Stepwise mutations in an 80-residue minibinder against a DAGKc domain

The target is the DAGKc domain-containing protein from Rhodospirillales; the binder is a helical minibinder of 80 residues.

Target sequence: MYVIHNPTAGRRNTGRLWNVLDCLASHGIPLKILETQYAGHATELARTAVRQGADMVVAAGGDGTIAEVVAGMMHSDTRLGIIPLGTANVLAHEFNLPFAPKALAAVLGSDGGTPLWPGILKSSDHSRLFVQMVGAGFDAHVVHHIDLGTKRLLGRGAYVLQTVRELPRYQFPSLCVRADGKEYHAASVIVSKGRLYGGPYLLSSDALPGEPGFSVTLFEHGGVSSALMAGISLPQGKMGSLPGVQTVRASHIEITTPEGLPVQADGDPAGMLPFEIMDASGPVVLATG
Starting binder: MTEEQIKELAEEFAELADEKLEAGPPNITDEDLEQIDKDFDKIEEKLKKKFGKIDDEELKKYKEFFKKMLKEFLKEEFKQ

Folding the sequences together gives this model.
């Protein structure tokens, strides 16, 4: 079992990581622990683990680390494991993974799992794999500004505060979204594999993360009131009931205008419009117990 | 409420949050949290002075959401 650890994501959760690893080691599971040193490094480490005959690669970090590990283990029979050490941990919530170390170690030591079918985010000069979602519009704007903002020690609530600070500054330009050839205009769009957003919160009940295809949630109305109502409605599971919010299924999505608007993937900055979204060539098997 | 009114409320909230973070002691007391209610009353007065009539029901909804969020944020940042 290879464990790929992002030490920047796990600083607060060091105890969870070591307790899970102690449980695995106490059951005679051989462990090789590798630490990431830069963005994209988890993909390289995962590829190496697959070439060395790993039967499981464990991503210990946030959703972005999971996406990098998955990219490195595509086209293999290697199983994916997750130790959630991030802030939101959307995939862990999506698949109902236990956070308690003993229960999580039992999941990682079990046979079988559940398919997870990744997406590809593609621009003119590169592509990247994502496992949960791609966003364009206000949420992507916020994600990019957190990375560019004043350096501070941030708690769990600080992301929400930053979101409110960006509300009066964002212009809510209209996006041109093409989903399976059909054109839409929206202030924001989220293209998701899973049902959840921001942690355990329901975004799209019809999402199928184990199958090809995407749930495309279109937020037709821009402006501060619509964005604030979306934020209020998200923890209540009522975002889909808001005026001007619709969800469609699609296998191919293009977002082309306005050029230069920020994009987020799996909670990290992912470049600027334009881009297209398509399914990866196949699934990985996630250990779920 | 209009978009301009909601935008002004968001700006006033952000300024209040900055003031609490800048002035905040290592230990936030229950009195500090109760002062937040009074601070939001002042924000409401400011908005009504600037815009005149505001939809009271909608203002109350947004005000209570911002108050709850700020109180929880301060508890997590300073009561640890």
């Amino acid at each position: 079992m290879y464990v790929i650890h992002n030490p920047t994501a796990g600083r607060r959760n060091t105890g969870r990581l070591w307790n899970v690893l102690d449980c695995l080691a106490s059951h005679g599971i051989p462990l090789k622990i590798l630490e990431t040193q830069y963005a994209g490094h988890a993909t390289e480490l995962a590829r190496t683990a697959v070439r060395q005959g790993a039967d499981m690669v464990v991503a210990a970090g946030g959703d972005g680390t999971i996406a990098e590990v998955v990219a490195g283990m595509m086209h293999s029979d290697t199983r994916l494991g997750i130790i959630p050490l991030g802030t939101a941990n959307v995939l862990a919530h999506e698949f109902n993974l236990p956070f308690a170390p003993k229960a999580l170690a039992a999941v990682l030591g079990s046979d079988g799992g559940t398919p997870l079918w990744p997406g590809i985010l593609k621009s003119s000069d590169h592509s990247r794999l994502f496992v949960q979602m791609v966003g364009a519009g206000f949420d992507a704007h916020v994600v990019h500004h957190i990375d560019l903002g004043t350096k501070r020690l941030l708690g769990r609530g600080a992301y929400v505060l930053q979101t409110v600070r960006e509300l009066p500054r964002y212009q809510f330009p209209s996006l041109c979204v093409r989903a399976d050839g059909k054109e839409y205009h929206a202030a924001s769009v989220i293209v998701s594999k899973g049902r959840l957003y921001g942690g355990p919160y329901l975004l799209s009940s019809d999402a199928l993360p184990g199958e090809p295809g995407f749930s495309v949630t279109l937020f037709e109305h821009g402006g501060v009131s619509s964005a604030l109502m979306a934020g209020i409605s998200l923890p209540q599971g009522k975002m889909g009931s808001l005026p001007g919010v619709q969800t469609v299924r699609a296998s191919h999505i293009e977002i082309t205008t306005p050029e230069g608007l920020p994009v987020q993937a799996d909670g990290d900055p992912a470049g600027m419009l334009p881009f297209e979204i398509m399914d990866a060539s196949g699934p990985v098997v996630l250990a779920t117990g | 409420m209009t978009e301009e009114q909601i935008k002004e409320l968001a700006e006033e909230f952000a300024e209040l949050a900055d003031e609490k973070l800048e002035a905040g002691p290592p230990n936030i007391t229950d009195e500090d949290l109760e002062q937040i209610d009074k601070d939001f009353d002042k924000i409401e007065e400011k908005l009504k002075k600037k815009f005149g009539k505001i939809d009271d029901e909608e203002l109350k909804k947004y005000k209570e959401f911002f108050k709850k969020m700020l109180k929880e944020f301060l508890k997590e940042e300073f009561k640890q």

Structures and outcomes here are all computed: each result is a predicted change in binding, not a measured one.

Step 1 was a single mutation, I6A, in the binder's first helix. I6 lay against the target's V224 and S225. With alanine there, the design was predicted to bind more tightly, so I6A was carried forward. A6 still reached both V224 and S225 despite its smaller size. Nearby, E3 gained contact with V224 but lost a hydrogen bond to S225. A likely reason is that the short side chain fits this close spot with less crowding.

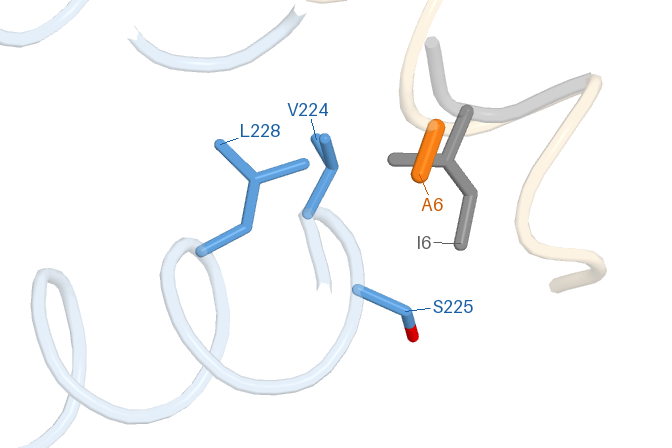
Binder mutation I6A beside the target's V224, S225 and L228, with the old side chain in gray, the new one in orange and the target's residues in blue. Only one of the repeated predictions is pictured each time, with dashes for its possible hydrogen bonds; the text goes by what most predictions agree on, which may be fewer bonds.

Step 2 paired E3M/L21F. In the current lead, E3 touched the target's G223 and V224, and its side chain hydrogen-bonded to the backbone of V224 and S225. L21, further along the same helix, rested on the target's L161. The double mutant was predicted to bind far more weakly and was dropped. The model could not place either new side chain with confidence, so there are no new contacts to read. Methionine cannot replace glutamate's charge or its hydrogen bonds, which may be part of the cause, but L21F was not tested apart from it.

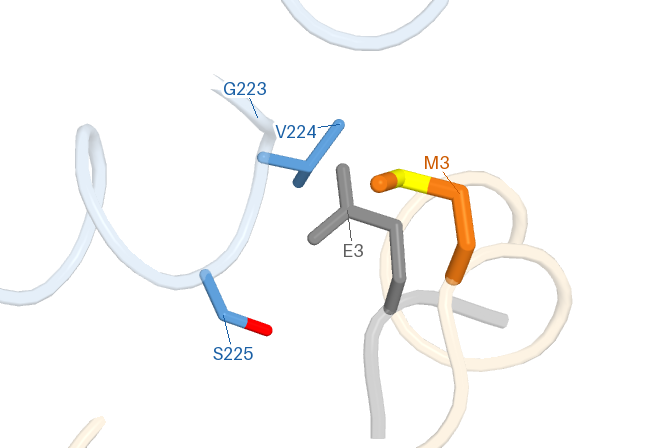
Binder mutation E3M near the target's G223, V224 and S225.

Step 3 tried A6G/L21Y. A6 sat on the target's V224 and S225, and L21 on L161. The pair was predicted to bind more weakly, and the current lead stayed as it was. G6 only grazed V224 and L228, while Y21 kept L161 and added L153. K7 also lost its contact with P168. Glycine has no side chain to offer the target, which probably cost something at position 6, though the share owed to L21Y is unknown.

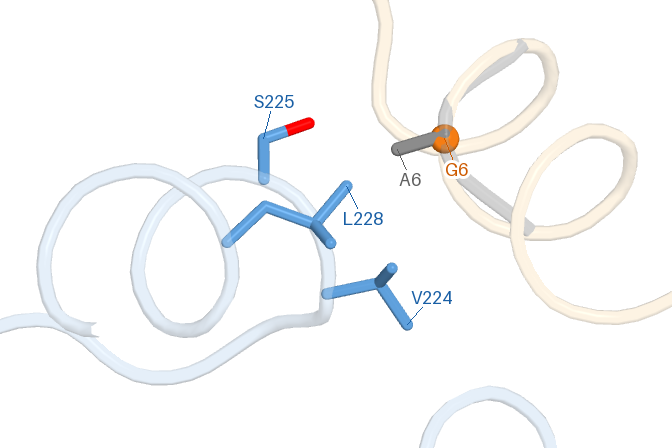
Binder mutation A6G near the target's V224, S225 and L228.

Step 4 combined K7F/E22K/Y62F. K7 lay against the target's P168 and V224, E22 had no lasting contact, and Y62, in the third helix, covered L228, M229 and I232. This triple was predicted to bind more weakly and was not kept. F62 held all three of its predecessor's contacts, and K22 was as idle as E22. F7 kept P168 but lost V224. That lost contact may have contributed, but the three mutations were not separated.

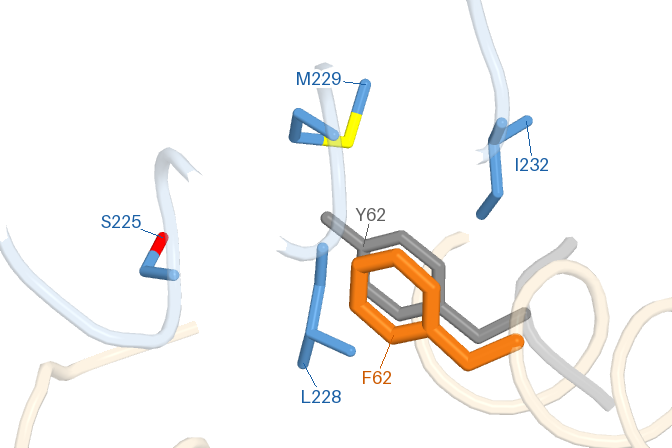
Binder mutation Y62F near the target's S225, L228, M229 and I232.

Step 5 was E3D/E11D/F78Y. E3 made the contacts and backbone hydrogen bonds described in step 2, E11 touched the target's P168, and F78 had no steady contact. The result was predicted to bind more weakly, so the current lead was unchanged. Yet D3 reproduced every contact of E3, D11 still met P168, and Y78 touched nothing steadily. The contacts do not explain this loss.

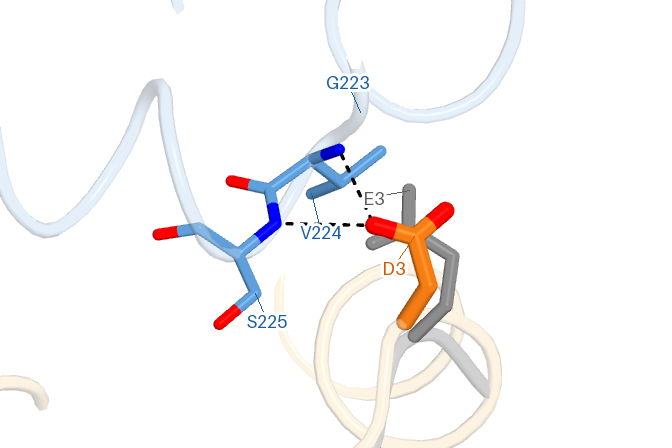
Binder mutation E3D near the target's G223, V224 and S225.

Step 6 changed three residues of the third helix, Y62F/F66L/M69V. Y62 covered the target's L228, M229 and I232, F66 sat on V164 and L228, and M69 made only slight contact with V160. Together they were predicted to bind more tightly, and all three joined the current lead. F62 added S225 to its contacts, L66 kept V164 but gave up L228, and V69 settled on V160 and L161. F13 also gained L161 and V164, while E3 lost its hydrogen bond to the backbone of S225. The compact, nonpolar V69 may suit its nonpolar neighbors better, but the gain belongs to the trio. Y62F had also been part of the weaker triple in step 4.

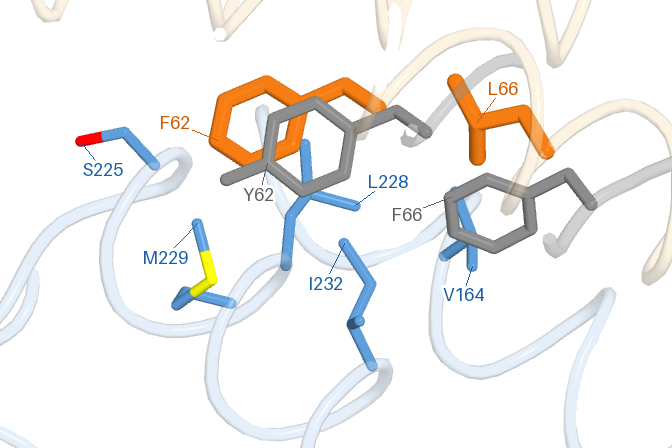
Binder mutations Y62F and F66L near the target's V164, S225, L228, M229 and I232.

Step 7 tested E11V/L66F, the second of which restored the original phenylalanine. E11 touched the target's P168 and L66 touched V164. The pair was predicted to bind far more weakly and was rejected. V11 still met P168, and F66 held V164 and regained L228. In exchange, F65 lost L228 and E76 lost a side-chain hydrogen bond to the backbone of G157. The larger ring may have crowded its neighbors, though E11V also removed a charge and could share the blame.

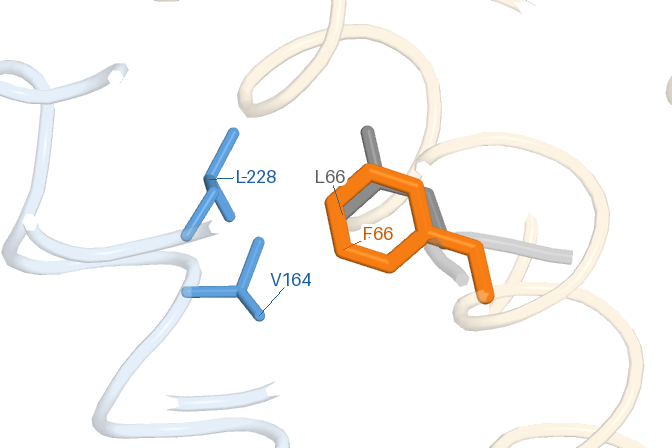
Binder mutation L66F near the target's V164 and L228.

Step 8 brought E3D back, now with A10V. E3 touched the target's G223 and V224 and hydrogen-bonded to the backbone of V224; A10 met only P168. This pair was predicted to bind more tightly, and both mutations entered the current lead. D3 kept all of E3's contacts. V10 held P168 and added V164 and L228, although A17 lost L161. Valine's larger nonpolar surface probably helped, but the two mutations were not tried singly.

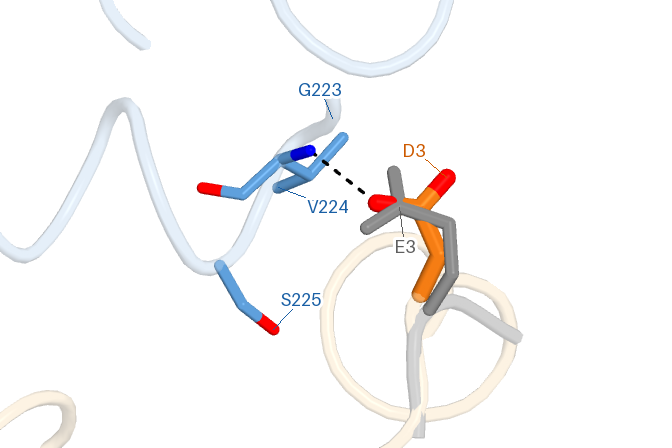
Binder mutation E3D near the target's G223, V224 and S225.

Step 9 was D3N/V10I/L66R. D3 touched G223 and V224 of the target and hydrogen-bonded to the backbone of V224. V10 lay on V164, P168 and L228, and L66 brushed V164 and L228. The triple was predicted to bind far more weakly and was discarded. N3 hydrogen-bonded to the backbone of both V224 and S225, and I10 even added L167. R66, however, had no steady contact, and F62 lost S225 and M229. A charged arginine is a poor match for the nonpolar side chains around position 66, which may account for some of the loss.

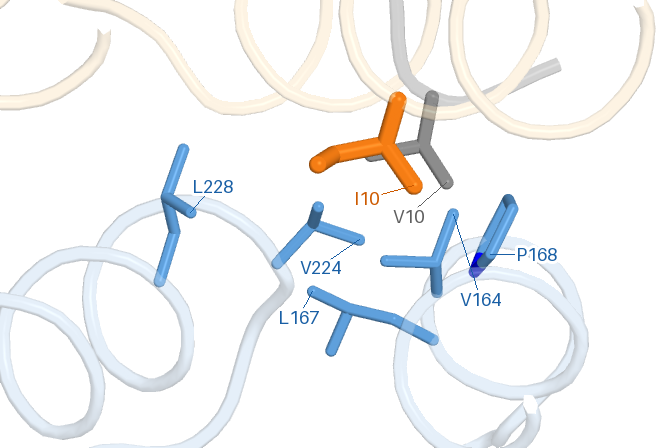
Binder mutation V10I near the target's V164, L167, P168, V224 and L228.

Step 10 put F62V/F73V/E76Q into the third helix. F62 covered the target's S225, L228, M229 and I232, and F73 sat on G157, A158 and L161. E76 lay against G155, with side-chain hydrogen bonds to the backbone of R156, G157 and A158. The outcome was predicted to bind more weakly, and nothing was carried forward. V62 kept only L228, V73 lost A158, and Q76 made just light contact with R12, G155 and G157. Valine is smaller than phenylalanine and covers less surface, a plausible contributor alongside the lost hydrogen bonds.

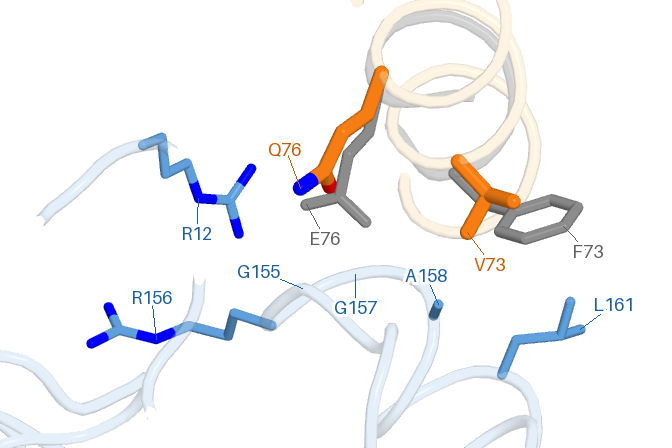
Binder mutations E76Q and F73V near the target's R12, G155, R156, G157, A158 and L161.

Step 11 tried A14L/E15D in the first helix. A14 rested on the target's R165 and hydrogen-bonded to it through its own backbone, while E15 had no steady contact. The pair was predicted to bind about as tightly as the current lead, which therefore stayed in place. L14 touched V164 as well as R165 but lost the backbone hydrogen bond, V10 lost V164, and D15 remained idle. The gains and losses may simply have offset each other.

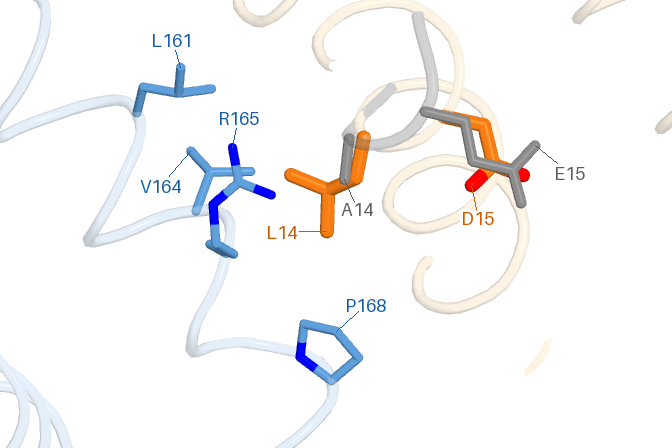
Binder mutations A14L and E15D near the target's L161, V164, R165 and P168.

Step 12 combined V10F/D18Y/L66M. V10 lay on the target's V164, P168 and L228, D18 formed a salt bridge with R165, and L66 brushed V164 and L228. The triple was predicted to bind far more weakly and was set aside. None of the three new side chains could be placed confidently, so their contacts cannot be compared. Tyrosine cannot replace aspartate's salt bridge, one probable cost among possibly several.

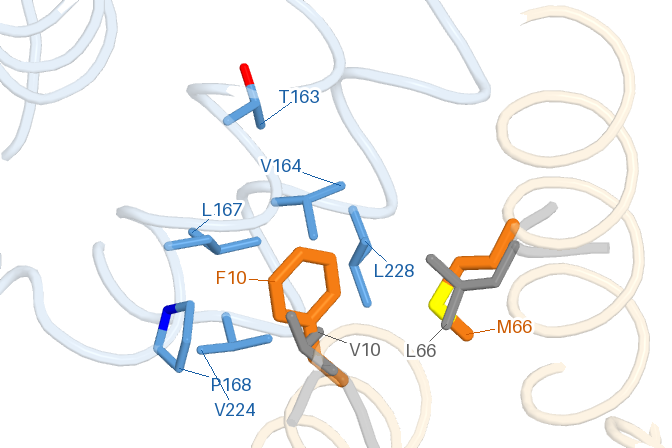
Binder mutations V10F and L66M near the target's T163, V164, L167, P168, V224 and L228.

Step 13 was A17E/F65Y/F73N. A17 lightly touched the target's L161, F65 covered L228, G231 and I232, and F73 sat on G157, A158 and L161. This version was predicted to bind far more weakly, and the current lead held. The binder shifted on the target. E17 had no steady contact, Y65 kept G231 and met P235 but lost L228 and I232, and N73 traded its packing for side-chain hydrogen bonds to the backbone of L154 and G157. Putting polar groups among nonpolar contacts is a likely factor, though no single mutation can be blamed.

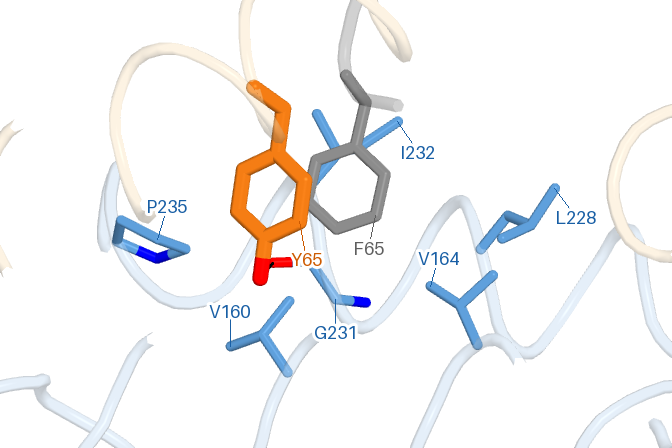
Binder mutation F65Y near the target's V160, V164, L228, G231, I232 and P235.

Step 14 tested A6L/F73L/E76A. A6 sat on the target's V224 and S225, F73 on G157, A158 and L161, and E76 made the contacts and hydrogen bonds given in step 10. The triple was predicted to bind far more weakly and was not adopted. L6 kept both its contacts, but D3 lost all of its own. L73 held only G157, and A76 merely grazed R12. Alanine cannot make glutamate's side-chain hydrogen bonds, which probably mattered, with the other two mutations as possible partners in the loss.

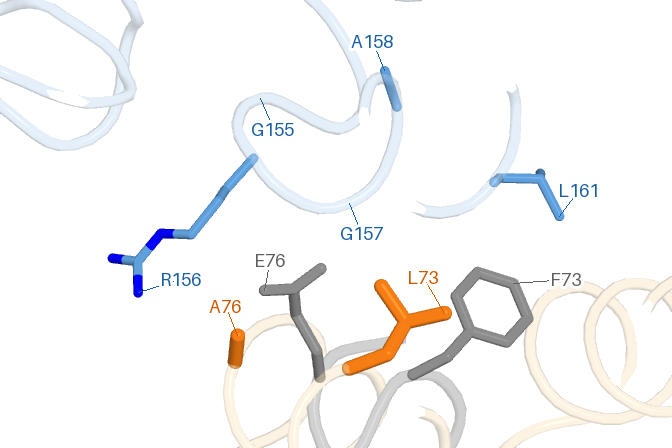
Binder mutations E76A and F73L near the target's G155, R156, G157, A158 and L161.

The best design overall was therefore the lead from step 8, carrying E3D, I6A, A10V, Y62F, F66L and M69V. It was predicted to bind far more tightly than the starting binder.

Final binder: MTDEQAKELVEEFAELADEKLEAGPPNITDEDLEQIDKDFDKIEEKLKKKFGKIDDEELKKFKEFLKKVLKEFLKEEFKQ

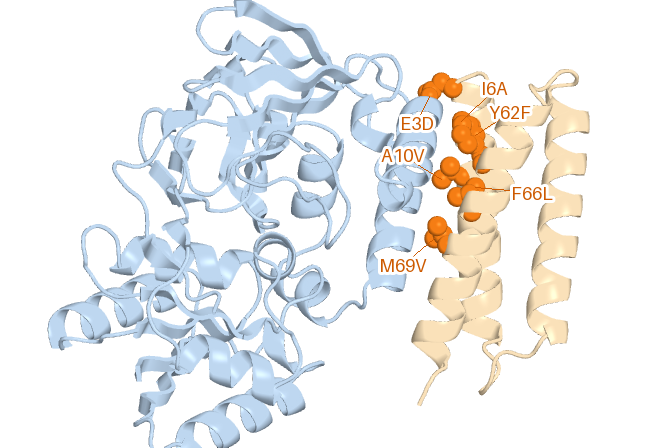
The whole final complex, with the target in pale blue, the binder in pale orange and the side chains that differ from the start as orange spheres.

What the predictions favor is a two-helix face with mostly nonpolar contacts and a few well-placed charges. Position 6, against the target's V224 and S225, favors alanine: isoleucine was worse in a direct comparison, and glycine and leucine appeared only in weaker combinations. Position 10 seems to want a mid-sized nonpolar side chain such as valine, since isoleucine and phenylalanine both came in far weaker triples. Positions 62, 65 and 73 appear to need phenylalanine to cover L228, I232 and L161, and smaller or more polar replacements there never accompanied a gain. Leucine at 66 and valine at 69 arrived together in a tighter design, so their separate worth is unknown.

For charges, the predictions favor an acid at position 3, D18 facing R165, and E76 at the backbone of R156 to A158. Aspartate at 3 had mixed results depending on its partners. Avoid giving up those acids, putting charge at 17 or 66, or trimming the phenylalanines, while remembering that most of these warnings come from mutations made together.